# Minibinder substitutions against LpqH

A phenylalanine stands out among the small and polar side chains that make up much of this β-sheet site on LpqH, a lipoprotein of the Mycobacteriaceae. The binder is a helical protein of 68 residues.

Target sequence: MKVIVDGKARQIQNTVECVTAANMVFANLGSHQDAIAVTLSAGDNPMLQDLTLGTVDGLPLTYNDSNTGPKPTVTKTGPTYKIVGSATSPDPAGTGTVSKPFDVEFTCPPKH

Starting binder: SEEGRLRVYVRMFLRVAKDEGLPPPEELASLTPADVQRMTLEELKEYYAELEPALGPDFKRIEDILNN

Folding the sequences together gives this model.
């Protein structure tokens, strides 16, 4: 599992939970309230629908597929997903948004 | 973990509800996906237990979609 935000590696618990339902993949990376949440479309050509990175340097960074901007790149190799894009937060000092690049890679564990 | 699985299920439930045009009732509608990520196990259990009476027949519709 790899999580890089704004060029800095994030220290999160090395656990991955994945559930496929309703033609979507729902993943939690790490544990507790700091877990990273990912929602992808299912299939061999997944697209990022929602991403919650939690609070990074005091900013609650998220991506939603209703956002106006470049769509993140998703690459699926077997059970491994690599997601590269940008997440946003409201700017506490202004009226706009703050955008930070992210690179997230995880492997869904095999089913029991 | 029980907490992790319930959190994922609540996120799935809310996303399907949104896609179907079935938002939670007004008293529950203030929660965002980020709020779900911050909830404790006890809060998740209480919130999920409130969804069925609040949504009535729509609750089963969403469950059926999730089980397909």
């Amino acid at each position: 599992m790899k999580v890089i935000v704004d060029g800095k590696a994030r220290q999160i618990q090395n656990t991955v939970e994945c559930v496929t339902a309703a033609n979507m993949v729902f993943a939690n990376l790490g544990s507790h309230q700091d877990a990273i949440a990912v929602t992808l479309s299912a299939g061999d050509n997944p697209m990022l629908q929602d991403l919650t990175l939690g609070t990074v340097d005091g900013l609650p960074l998220t991506y939603n597929d209703s956002n106006t901007g470049p769509k993140p790149t998703v690459t699926k190799t077997g059970p491994t997903y690599k997601i590269v894009g940008s997440a946003t937060s409201p700017d506490p000092a202004g009226t706009g948004t703050v955008s930070k690049p992210f690179d997230v890679e995880f492997t869904c564990p095999p089913k029991h | 973990s029980e907490e992790g699985r319930l959190r994922v299920y609540v996120r799935m439930f809310l996303r399907v509800a949104k896609d179907e045009g079935l938002p939670p009732p007004e008293e529950l509608a203030s929660l965002t996906p980020a709020d779900v990520q911050r909830m404790t196990l006890e809060e998740l259990k209480e919130y999920y237990a409130e969804l069925e009476p609040a949504l009535g027949p729509d609750f089963k519709r969403i469950e059926d979609i999730l089980n397909n």

All structures and binding effects here are computed, and none is measured at the bench. Each design is built on and compared with the template, the best design so far. Substitutions always belong to the binder.

1. R38L. By the model's reckoning, this variant binds about as well as the starting template. Binder R38, in helix 3, makes a backbone hydrogen bond to target Q33, while leucine has no lasting contact. That bond appears dispensable, and the template is unchanged.

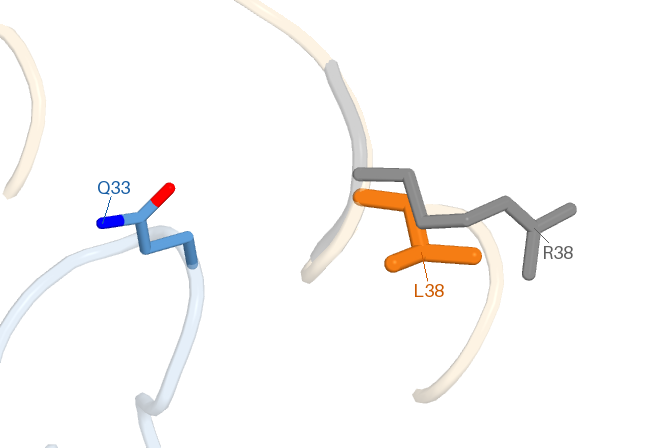
R38L near target Q33, with the old side chain gray, the new one orange and target residues blue. Throughout, dashed lines are the polar contacts of just the one model drawn; the text follows the consensus of the predictions, so the two can differ.

2. V8H. Bearing this substitution, the binder is predicted to bind with much the same strength. In helix 1, valine rests on target V19 and N28. Histidine also reaches target E17, F26 and A27, and hydrogen-bonds to N28 and the E17 backbone. The cost of burying a polar ring may cancel these additions. Valine stays.

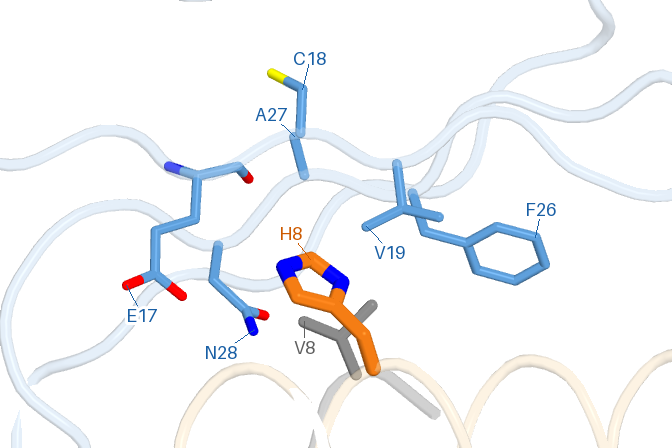
V8H among target E17, V19, F26 and N28.

3. I65D. It seems from the modelling that this variant binds far more strongly than the template. In helix 5, isoleucine grazes target A22, and aspartate only grazes T20 and A21. Elsewhere, binder E3 gains a hydrogen bond to the target H32 backbone, and binder R7 and V8 meet target N28 and E17, respectively. Binder M12 leaves target V19, while binder R15 loses target Q49 and a salt bridge to the target's own D65. The benefit may come from a shift in how the binder sits. I65D enters the template.

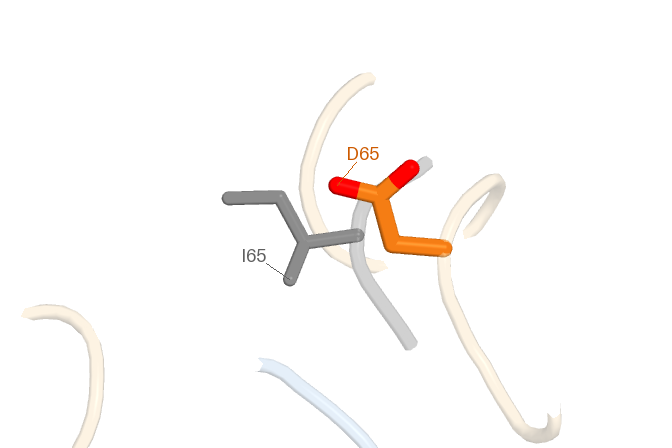
I65D, with the old binder laid onto the new pose and no target residue close enough to draw.

4. V8F. Prediction against the template: far worse. Phenylalanine keeps valine's contacts with target E17, V19, F26, A27 and N28 and adds C18. Other helix 1 contacts appear, but binder S1 loses its hydrogen bond to target E17, and binder E3 loses both of its bonds to target H32. Since histidine is tolerated on the earlier template, the larger ring may exceed the available room and displace the start of the helix.

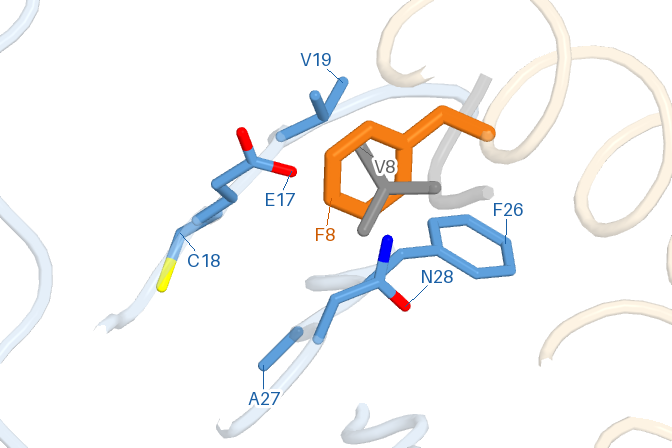
V8F among target E17, C18, V19, F26 and N28.

5. L66A. Predicted outcome: a large gain of affinity. Both residues, in helix 5, only brush target V19, T20 and A21, with alanine also near K111. Binder D65 now settles against target A21. A backbone hydrogen bond to target K111 passes from binder N67 to N68, and N67 gives up its bonds to target T20. A small side chain plausibly lets this end of the binder sit better. L66A is carried forward.

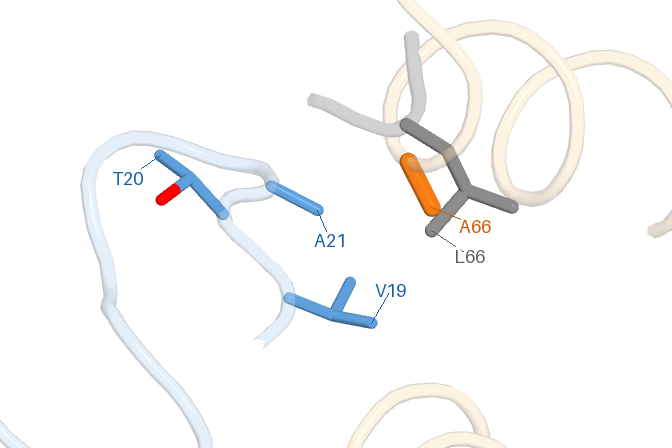
L66A beside target V19, T20 and A21.

6. Q37E. The model reckons this variant a weaker binder than the template. Glutamine in helix 3 lies against target A35 and T52, whereas glutamate touches A37. Binder E3 also loses its bond to the target H32 backbone. A negative charge may be poorly suited to this small, uncharged patch. Glutamine stays.

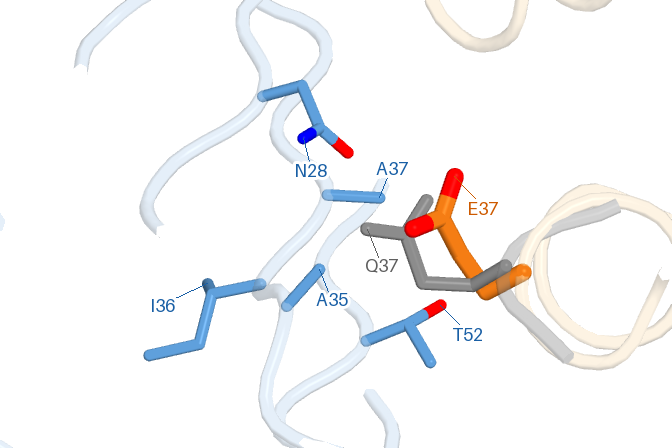
Q37E near target N28, A35, A37 and T52.

7. R11Y. With this substitution, the binder is expected to bind less strongly. Arginine in helix 1 hydrogen-bonds to target T39 and the backbones of A27 and V38. Tyrosine keeps the contact with target A37 but trades those bonds for one to D50. The lost bonds, an awkward fit of the rigid ring, or both could be responsible. The template is unchanged.

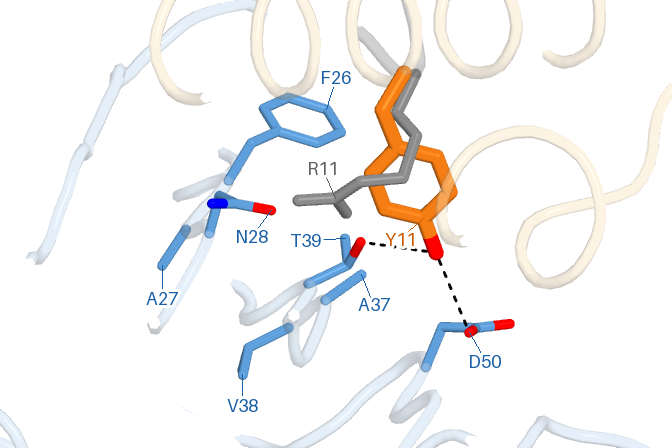
R11Y among target A27, A37, V38, T39 and D50.

8. R5K+P33L. This variant appears in the model to bind less strongly than the template. In helix 1, lysine leans on target E17, which arginine only grazes. In helix 3, leucine exchanges proline's contact with target D50 for A37 and T52. Binder R15 gains a salt bridge to target D50, while binder R7 leaves target N28. Neither substitution can be blamed alone, and neither is kept.

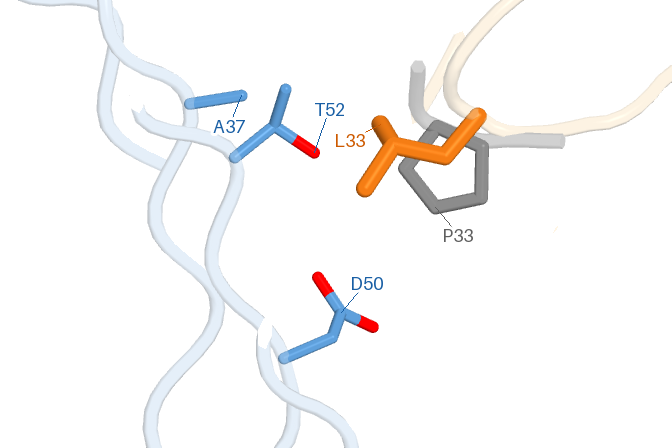
P33L near target A37, D50 and T52.

9. R11I. Prediction against the template: about equivalent. Isoleucine gives up arginine's hydrogen bonds and rests on target F26, while binder R7 gains a hydrogen bond to target N28. Nonpolar packing may compensate here, so lost bonds alone probably do not explain the tyrosine result. Arginine stays.

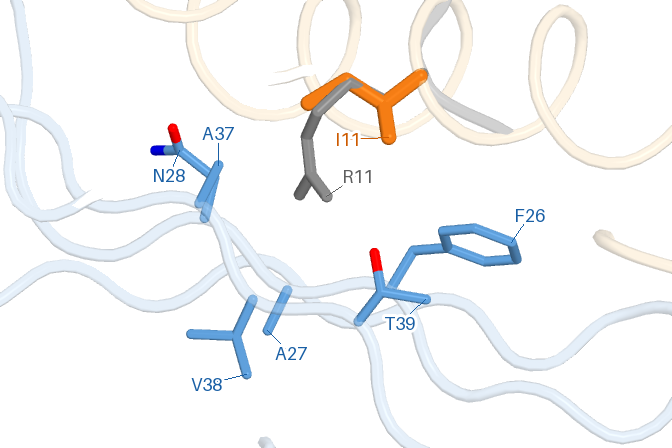
R11I among target F26, A27, A37 and T39.

10. A66E. Predicted outcome: a large loss of affinity. Where alanine makes only glancing contact, glutamate presses on target T20 and forms a backbone hydrogen bond to K111. Binder D65 loses its hold on target A21 and A22, and binder N68 its bond to target K111. The longer, charged side chain seems to make contacts at its neighbours' expense.

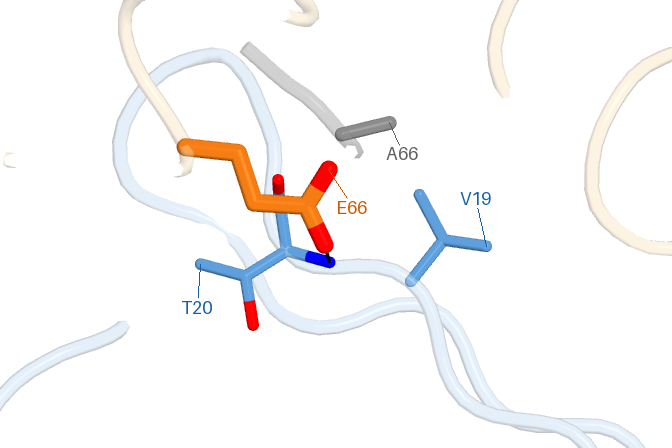
A66E beside target V19 and T20, with the old binder laid onto the new pose.

11. M12F. By the model's estimate, this variant is a weaker binder than the template. Both side chains reach from helix 1 to target A21 and F26, but with phenylalanine, binder D65 loses target A21 and its bond to the A22 backbone. Flexible methionine may fit this spot without disturbing helix 5, and it stays.

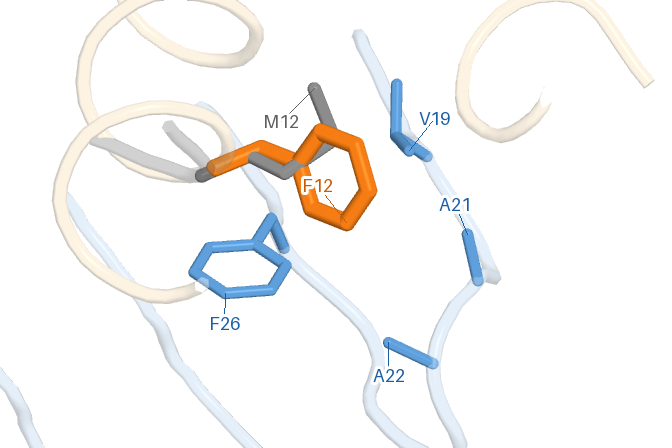
M12F among target V19, A21, A22 and F26.

12. R7T. Carrying this substitution, the binder is computed to bind less strongly. Arginine in helix 1 lies against target N28, which threonine hardly reaches. Binder E3 loses its bond to the target H32 backbone, and binder P33 leaves target D50. Threonine is probably too short, and its β-branch is generally unfavorable in a helix.

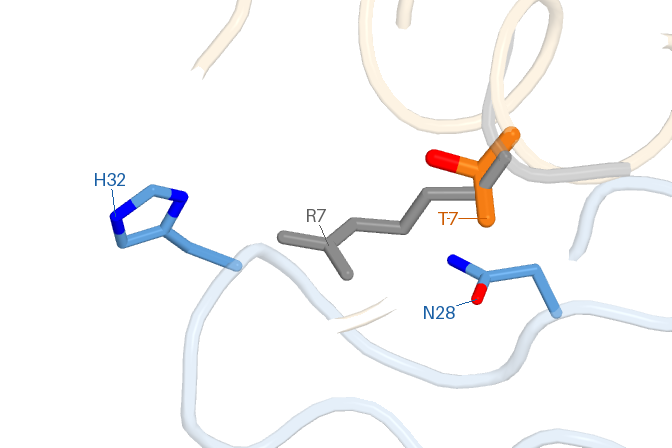
R7T near target N28 and H32.

13. R7K+P53E. The modelling suggests that this variant binds more strongly than the template. Lysine keeps the contact with target N28 and adds a hydrogen bond to the H32 backbone. Binder S1 gains a bond to target E17, while binder R11 loses one to target T39. Binder position 53, in helix 4, has no persistent target contact either way, though replacing proline might steady the helix. The credit cannot be divided, and both substitutions enter the template.

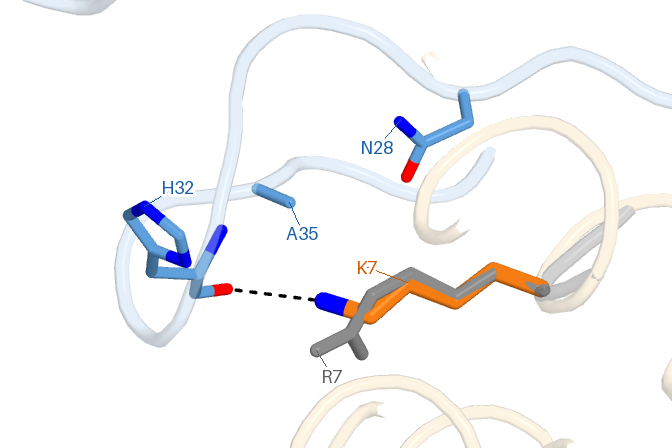
R7K near target N28, H32 and A35.

14. R15L. Prediction against the template: worse. Leucine in helix 1 still covers target M24 and F26 but cannot make arginine's hydrogen bond to Q49. Bonds from binder Q37 to target A35 and from binder N68 to target K111 also go. The position seems to suit a long nonpolar stem with a polar tip.

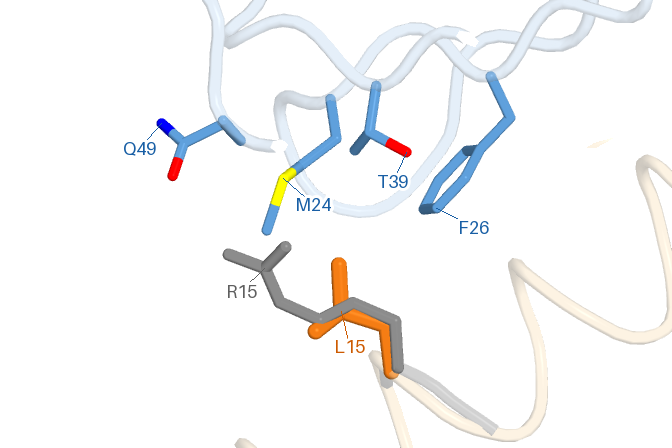
R15L among target M24, F26, T39 and Q49.

15. A66M. Predicted outcome: loss of affinity. Methionine makes fuller contact with target V19, and binder N67 regains hydrogen bonds to target T20. However, binder D65 leaves target A21, and binder S1 and Q37 lose bonds to target E17 and A35. As with leucine and glutamate, extra bulk appears to unseat the neighbouring aspartate.

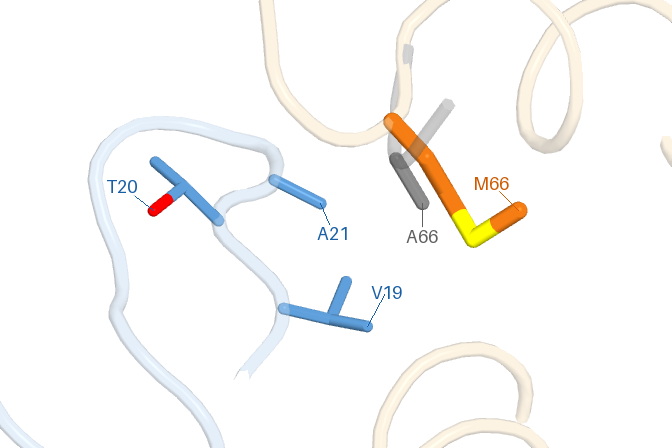
A66M beside target V19, T20 and A21.

16. K7R+Y48R. The model rates this variant a weaker binder than the template. Binder R7 keeps the bond to the target H32 backbone but leans on H32 instead of N28. Binder E3 loses its packing on target H32, and binder S1 a bond to target E17. Binder position 48, in helix 4, makes no lasting target contact, though losing tyrosine could affect the fold. Either substitution may be responsible, and both are dropped.

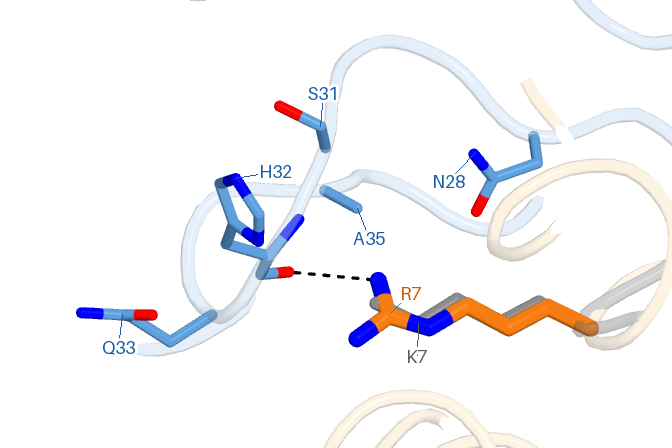
K7R among target N28, S31, H32 and Q33.

17. D65A+A66L. Bearing these substitutions, the binder is predicted to bind far less strongly. Binder A65 lacks aspartate's contact with target A21 and its bond to the A22 backbone. Binder L66 reaches target V19, while binder Q37 and N68 lose bonds to target A35 and K111. The result agrees with designs 3 and 5, although each substitution's share is unresolved.

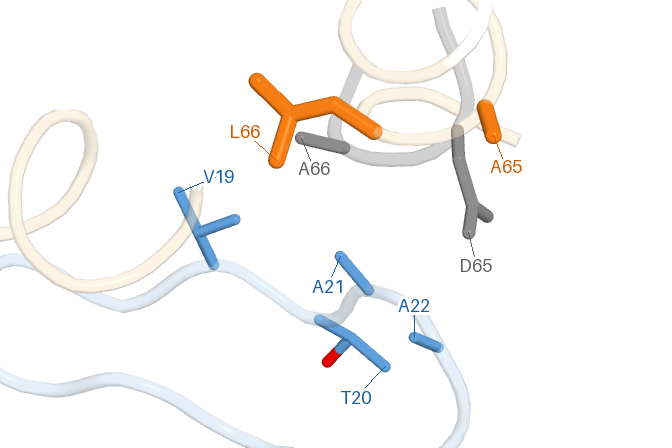
D65A+A66L beside target V19, T20, A21 and A22.

18. P24L. It seems from the prediction that this variant binds more strongly than the template. Neither residue at this loop position holds a target contact, and binder S1 loses a hydrogen bond to target E17. The contacts do not explain the gain. P24L is kept.

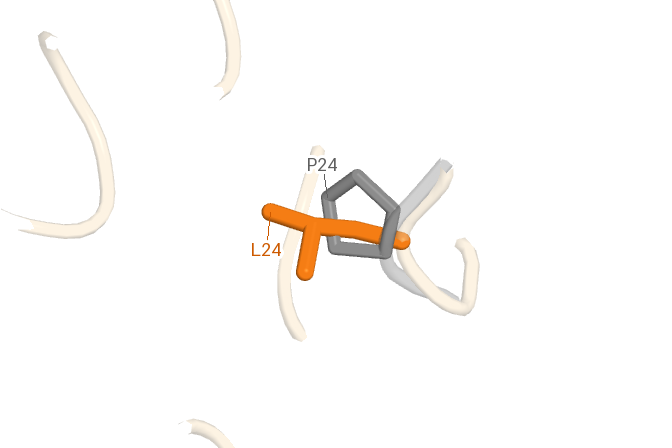
P24L, with no target residue close enough to draw.

The best overall is design 18, carrying R7K+P24L+P53E+I65D+L66A. It is predicted to bind far better than the start, and its interface is modelled with confidence.

Final binder: SEEGRLKVYVRMFLRVAKDEGLPLPEELASLTPADVQRMTLEELKEYYAELEEALGPDFKRIEDDANN

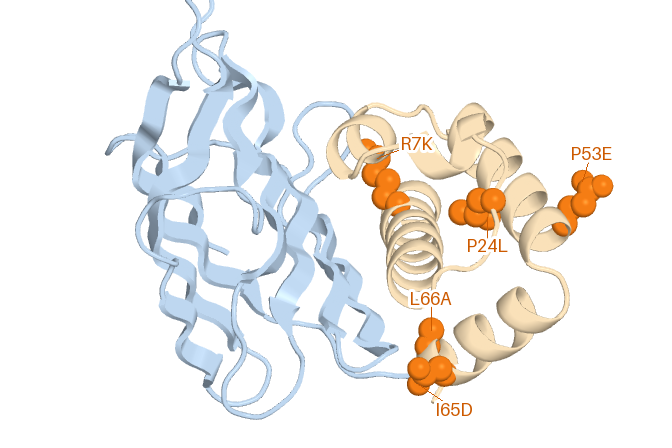
The final complex, with the target pale blue, the binder pale orange and side chains that differ from the start as orange spheres.

The predictions favor a binder that lays helix 1 across the sheet around target F26. Binder V8 and M12 supply compact and flexible nonpolar packing, and Y9 rests on target V19. Binder R15 combines packing with a bond to target Q49, while position 11 accepts arginine or isoleucine. Near target H32, the favored binder residues are E3 and a long, basic side chain at 7. Neutral binder Q37 suits target A35, A37 and T52. Beside target A21 and A22, the largest predicted gains come from aspartate at binder position 65 and a small alanine at 66. Away from the interface, binder L24 is favored, as is E53 when introduced with K7.

The predictions disfavor phenylalanine at binder positions 8 and 12, threonine at 7, tyrosine at 11, leucine at 15, glutamate at 37, and leucine, methionine or glutamate at 66. Extra contact at one position is often a poor trade when others lose their hold on the target.